Nanobody substitutions at the surface of a desuccinylase-family protein

The target is a succinylglutamate desuccinylase/aspartoacylase catalytic domain-containing protein from the Parcubacteria group: MMLILFYNICKYYMLPHIQTAPNPRILLVSGIHGDECEVIDFVKEAVQHYSVELQPLLYIPELSPSAVRQKTRLNSEGKDMNRCFFSDTDVFEVLEAQKVLLPHHFQLAVSFHEDPSQDQFYLYDTGVSHEIPSVQHFLNYLCEIGVSLWSGIDDDNDPFLGYEVVNGRASVPPGRLSRERNKGIFEIWLINTLIAEHVLTLEIPGKAPLKIKRAIVDAFFRLVISNA

The starting binder is a 119-residue nanobody: QVQLQESGGGLVQAGGSLRLSCAASGSISSYLKMGWYRQAPGKLRELVAAIYSSGSILYADSVKGRFTISRDNAKNTVYLQMNSLKAEDTAVYYCNAIAAEGGDYVPYWGQGTQVTVSS

Numbering runs sequentially along each chain, without an antibody scheme. The site centers on target Asn192, Thr193 and Leu194, where a helix gives way to a loop. Around them gather binder Leu32 and Lys33 from CDR1, Ile98, Tyr105 and Pro107 from CDR3, and framework Tyr37 and Trp109. CDR2 and the framework also meet the target stretch from Leu102 to His105, while CDR3 reaches target Ser87 and Asn182.

All structures and binding outcomes here are computed rather than measured. Each variant is compared with the reference, meaning the best design so far.

1. This variant has glutamine in place of both Ile98 and Gly102, leucine in place of Gly103 and tyrosine in place of Asp104. Relative to the reference, the set is predicted to strongly disfavor complex formation. In the reference, Ile98 rests against target Thr193 and Leu194, the Gly103 backbone hydrogen-bonds to target Ser87, and Asp104 bonds to target Asn182. The variant cannot be placed reliably, so its contacts are unknown, and no single substitution can be blamed.

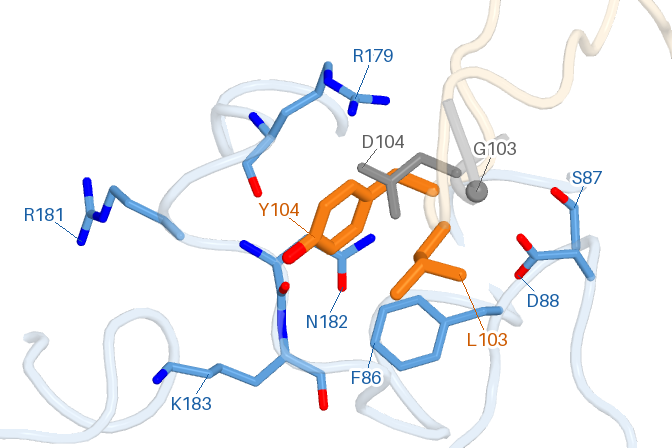
Tyrosine in place of Asp104 and leucine in place of Gly103, laid onto the reference pose near target Ser87 and Asn182, with old side chains gray, new ones orange and target residues blue. Each close-up shows one of several predicted models, with close polar atoms joined by dashes; the discussion ignores those that don't recur across predictions.

2. Introducing asparagine in place of Leu32, isoleucine in place of Asn96, proline in place of Gly102 and phenylalanine in place of Tyr105 greatly decreases predicted affinity. Beforehand, Leu32 touches target Leu102 and Thr193, Asn96 meets target Leu194, and Tyr105 lies among target Ser87, Trp189, Asn192 and Thr193. No dependable complex emerges afterward. A polar amide at position 32 may suit its leucine neighbor poorly, but the four effects cannot be separated.

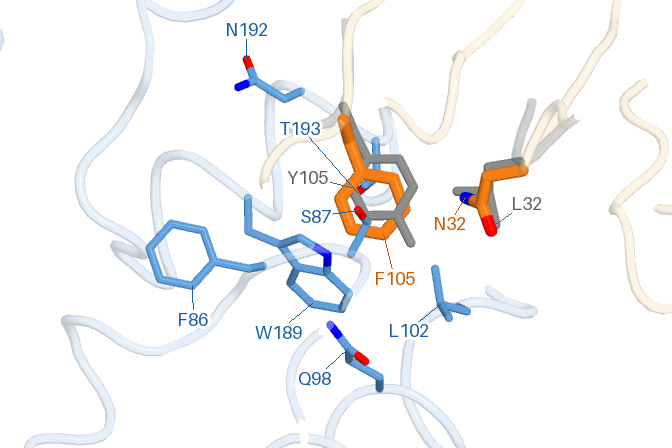
Phenylalanine in place of Tyr105 and asparagine in place of Leu32, with target Leu102, Trp189 and Thr193.

3. With isoleucine in place of Tyr52, the design is predicted to rank above the reference as a binder. The CDR2 tyrosine lies against target Leu102 and hydrogen-bonds to its backbone, whereas isoleucine only grazes it. Elsewhere, binder Lys33 gains packing with target Leu194 and binder Leu58 with target Pro103, while some packing on target Asn23 and Asn192 is lost. The smaller side chain may let its neighbors settle closer. Ile52 is carried forward.

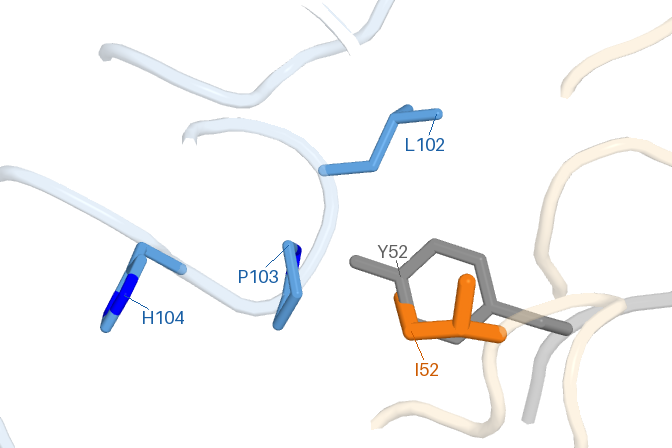
Isoleucine in place of Tyr52, beside target Leu102, Pro103 and His104.

4. Tyrosine in place of Pro107 sharply reduces modelled affinity. Proline only brushes target Asn192, and tyrosine makes fuller contact with it, while binder Lys33 loses its packing against target Leu194. These small shifts do not explain so large a drop. Proline restricts the backbone, so its value may lie in shaping CDR3.

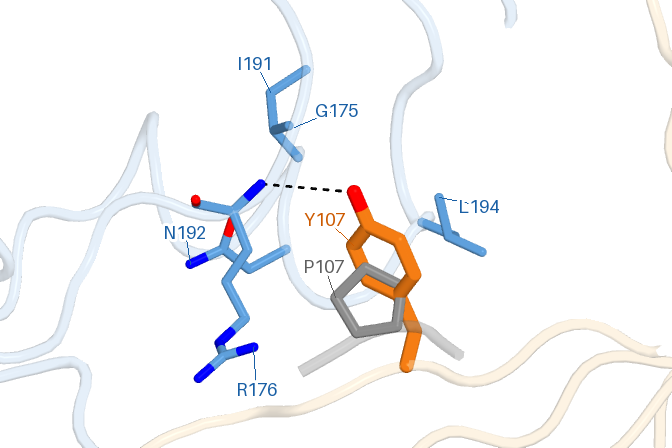
Tyrosine in place of Pro107, with target Arg176, Asn192 and Leu194.

5. Relative to the reference, leucine in place of Tyr105 is predicted to heavily disfavor complex formation. The tyrosine bridges target Ser87, in a loop, and target Trp189 and Thr193, in a helix. With leucine, the binder finds no convincing position. Leucine is hydrophobic but shorter and not flat, which suggests that this spot needs the reach or shape of the ring.

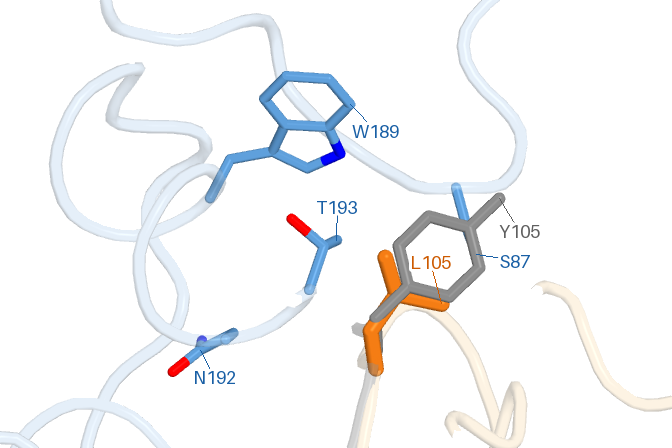
Leucine in place of Tyr105, among target Ser87, Trp189, Asn192 and Thr193.

6. Introducing proline in place of Ala100 increases the binder's predicted affinity. Both residues make only glancing contact with target Ser87, and binder Lys33 loses its packing on target Leu194, so the contacts do not account for the gain. Proline may stiffen CDR3 in a useful conformation. Pro100 joins the reference.

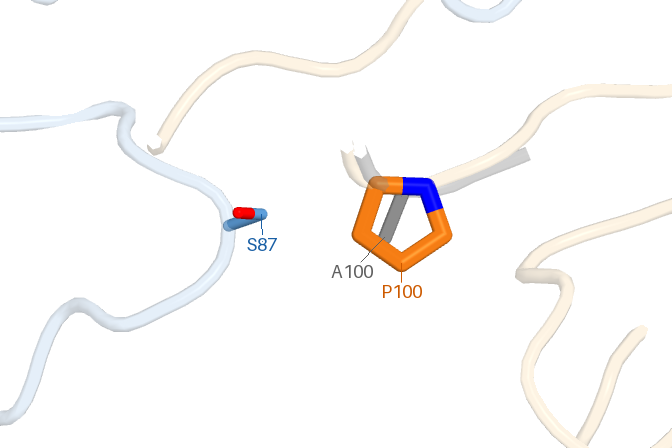
Proline in place of Ala100, next to target Ser87.

7. With valine in place of Ile98, the design is expected to rank alongside the reference as a binder. Valine, one carbon smaller but also beta-branched, keeps the packing on target Thr193 and Leu194, which probably explains the tolerance. Binder Lys33 and Pro107 gain contact with target Leu194, while the salt bridge from binder Arg45 to target Glu197 disappears. The reference keeps Ile98.

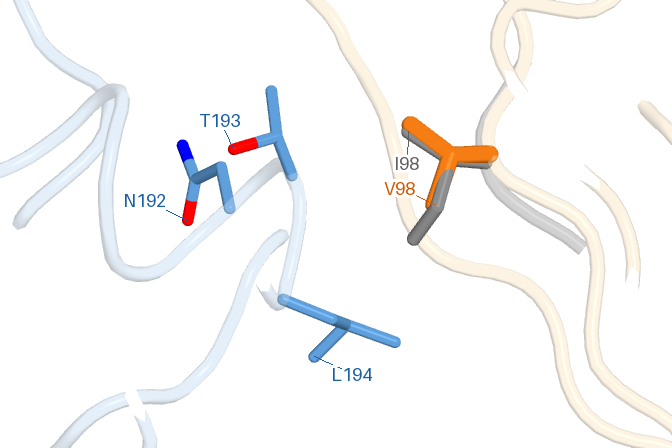
Valine in place of Ile98, with target Asn192, Thr193 and Leu194.

8. Tyrosine in place of Val106 is roughly neutral with respect to computed affinity. Valine scarcely reaches target Asn192, whereas tyrosine lies against both it and target Arg176. Binder Pro107 gains contact with target Leu194, but binder Tyr105 parts from target Trp189. The gains and the loss may cancel, and the substitution is not adopted here.

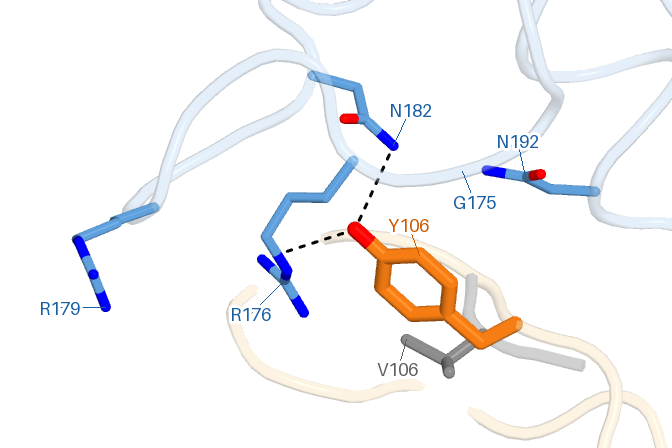
Tyrosine in place of Val106, near target Arg176, Arg179 and Asn192.

9. This variant has threonine in place of Ile57, aspartate in place of Gly103, leucine in place of Asp104 and tyrosine in place of Val106. Relative to the reference, the set is predicted to favor complex formation. Position 57 has no lasting target contact either way. Asp103 preserves the backbone hydrogen bonds to target Ser87 and adds packing on target Phe86. Leu104 gives up a hydrogen bond to target Asn182 but still touches it, and offers Phe86 a nonpolar partner. Tyr106 now spreads over target Gly175, Arg176, Arg179 and Asn192, hydrogen-bonding to Arg179. Binder Glu101 gains a salt bridge to target Arg176, although binder Arg45 loses its bridge and binder Tyr105 leaves target Trp189. Broader CDR3 coverage plausibly explains the gain, but no one substitution can take the credit. All four are carried forward.

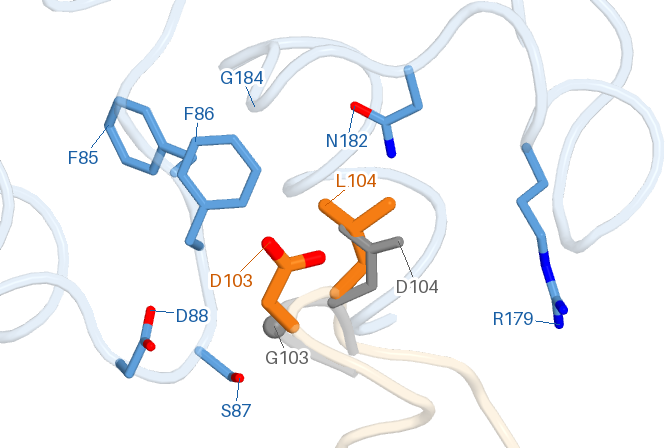
Leucine in place of Asp104 and aspartate in place of Gly103, with target Phe86, Ser87 and Asn182.

10. Introducing phenylalanine in place of Tyr106 leaves predicted affinity about unchanged. The ring still covers target Gly175, Arg176 and Arg179, but the hydrogen bond to Arg179 and the contact with target Asn192 go. New hydrogen bonds link the binder's Glu101 backbone to target Arg179 and binder Tyr108 to target Arg176. The hydroxyl seems dispensable, perhaps because these compensate. Tyr106 stays.

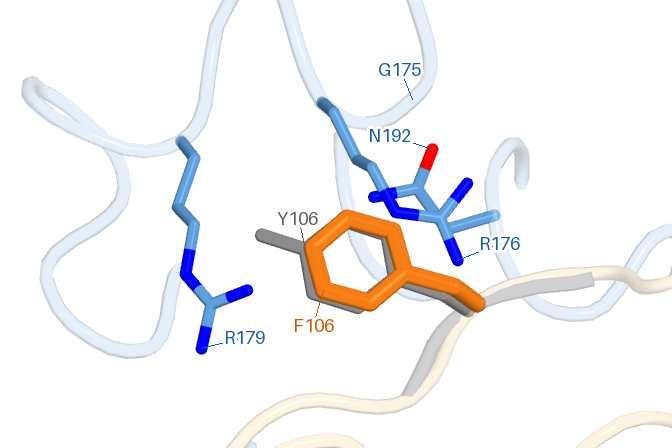
Phenylalanine in place of Tyr106, with target Gly175, Arg176, Arg179 and Asn192.

11. With tryptophan in place of Lys33, the design is predicted to rank far below the reference as a binder. Lysine hydrogen-bonds to the backbone of target Thr193 and Leu194, and the tryptophan variant yields no trustworthy arrangement. Exposed carbonyls at a helix end generally welcome a flexible, positively charged donor, a role the bulky indole probably cannot fill.

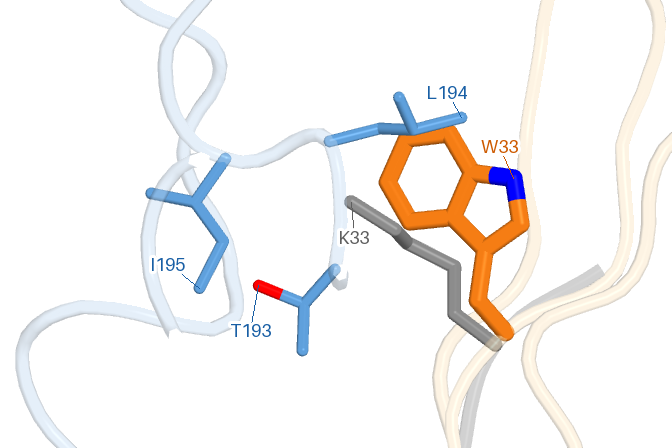
Tryptophan in place of Lys33, laid onto the reference pose beside target Thr193, Leu194 and Ile195.

12. Combining tyrosine in place of Leu32, glutamine in place of Ile98 and tryptophan in place of both Ile52 and Tyr106 greatly reduces expected affinity. In the reference, Leu32, Ile52 and Ile98 together cover target Leu102, Pro103, Thr193 and Leu194, while Tyr106 lies on the target arginines. The variant's placement is too uncertain to read contacts from. Crowding by three larger rings is one possible cause, and polarity at position 98, shared with variant 1, is another.

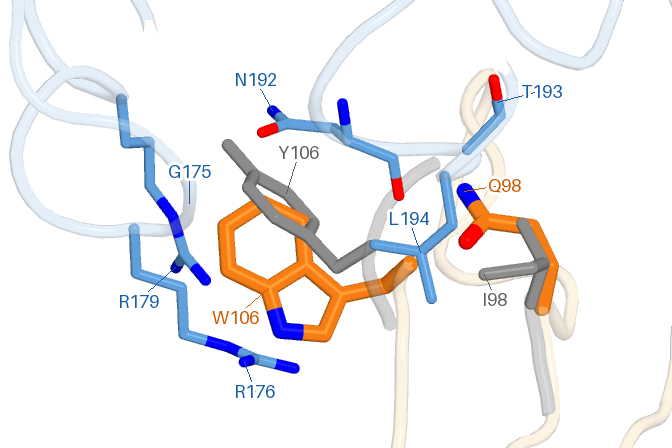
Tryptophan in place of Tyr106 and glutamine in place of Ile98, laid onto the reference pose near target Arg176, Arg179, Thr193 and Leu194.

13. This variant has valine in place of Ile52, isoleucine in place of Pro100, proline in place of Gly102 and glutamate in place of Pro107. Relative to the reference, the set is predicted to strongly disfavor complex formation. The binder docks differently: position 52 moves from target Leu102 and Pro103 to His105, and position 100 from target Ser87 to Leu102. Position 102 loses its faint touch on target Ser87. Glu107 forms a salt bridge with target Arg176, replacing proline's backbone hydrogen bond there and its packing on target Asn192 and Leu194. Redistributing prolines may reshape CDR3, though no substitution is isolated.

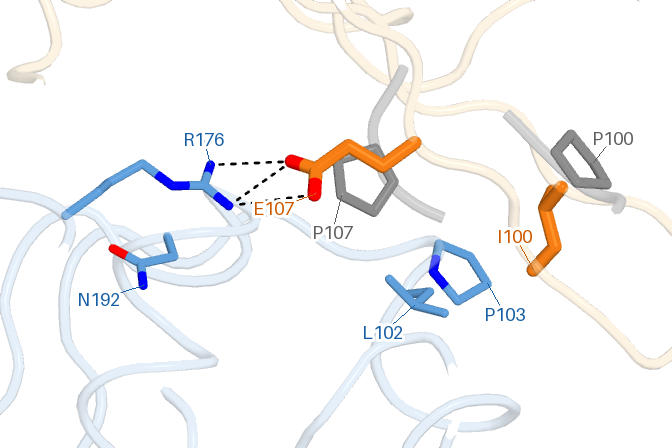
Glutamate in place of Pro107 and isoleucine in place of Pro100, with the old binder laid onto the new pose near target Leu102 and Arg176.

14. Introducing methionine in place of Ile98 steeply decreases predicted affinity. Methionine still meets target Thr193 and Leu194, but other CDR3 contacts shift. Target Arg179 trades its salt bridge with binder Glu101 for one with Asp103 and gains contact with binder Leu104. Binder Pro100 loses packing on target Ser87, as does binder Tyr106 on target Gly175. Since valine is tolerated, a compact, beta-branched side chain may support the loop better than a long, flexible one.

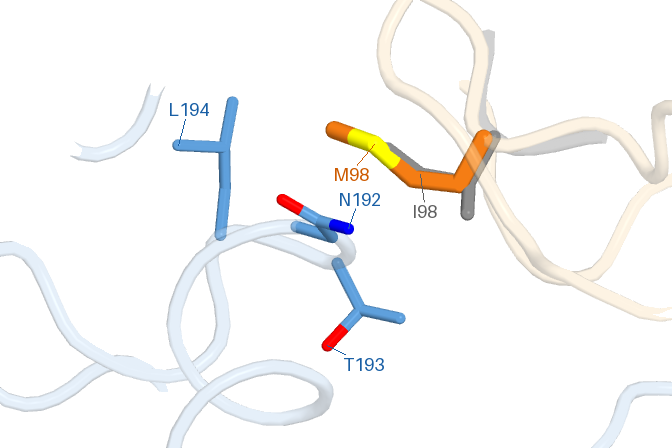
Methionine in place of Ile98, with target Asn192, Thr193 and Leu194.

The best design overall is variant 9, with a confidently modelled interface and far better predicted binding than the start. It carries Ile52, Thr57, Pro100, Asp103, Leu104 and Tyr106: QVQLQESGGGLVQAGGSLRLSCAASGSISSYLKMGWYRQAPGKLRELVAAIISSGSTLYADSVKGRFTISRDNAKNTVYLQMNSLKAEDTAVYYCNAIAPEGDLYYPYWGQGTQVTVSS

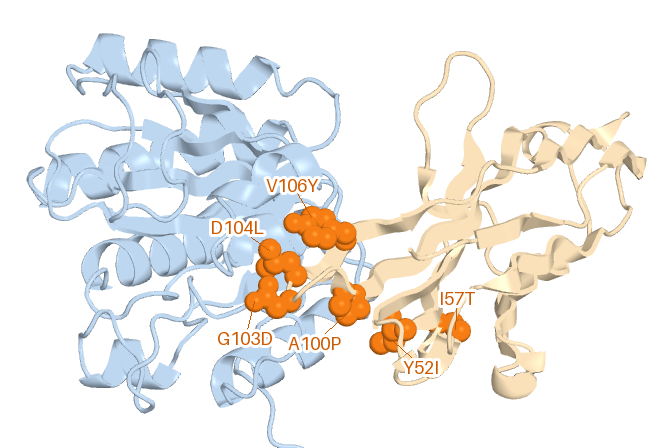
The whole final complex, with the target pale blue, the binder pale orange and side chains that differ from the start as orange spheres.

At target Thr193 and Leu194, the predictions favor a binder with lysine at 33 to bond to the backbone, isoleucine or valine at 98 for compact packing, and tyrosine at 105 to span toward target Ser87. Near target Leu102, the best design retains Leu32, and isoleucine is preferred to tyrosine at 52. Prolines are favored at 100 and 107, probably for loop shape. Binder Asp103 and Leu104, against target Phe86, are favored as part of a group that includes a ring at 106, where tyrosine or phenylalanine can cover target Arg176 and Arg179.

The predictions argue against tryptophan at 33, methionine at 98, leucine at 105 and tyrosine at 107. Glutamine at 98 and proline at 102 are also suspect, though they appear only in combinations.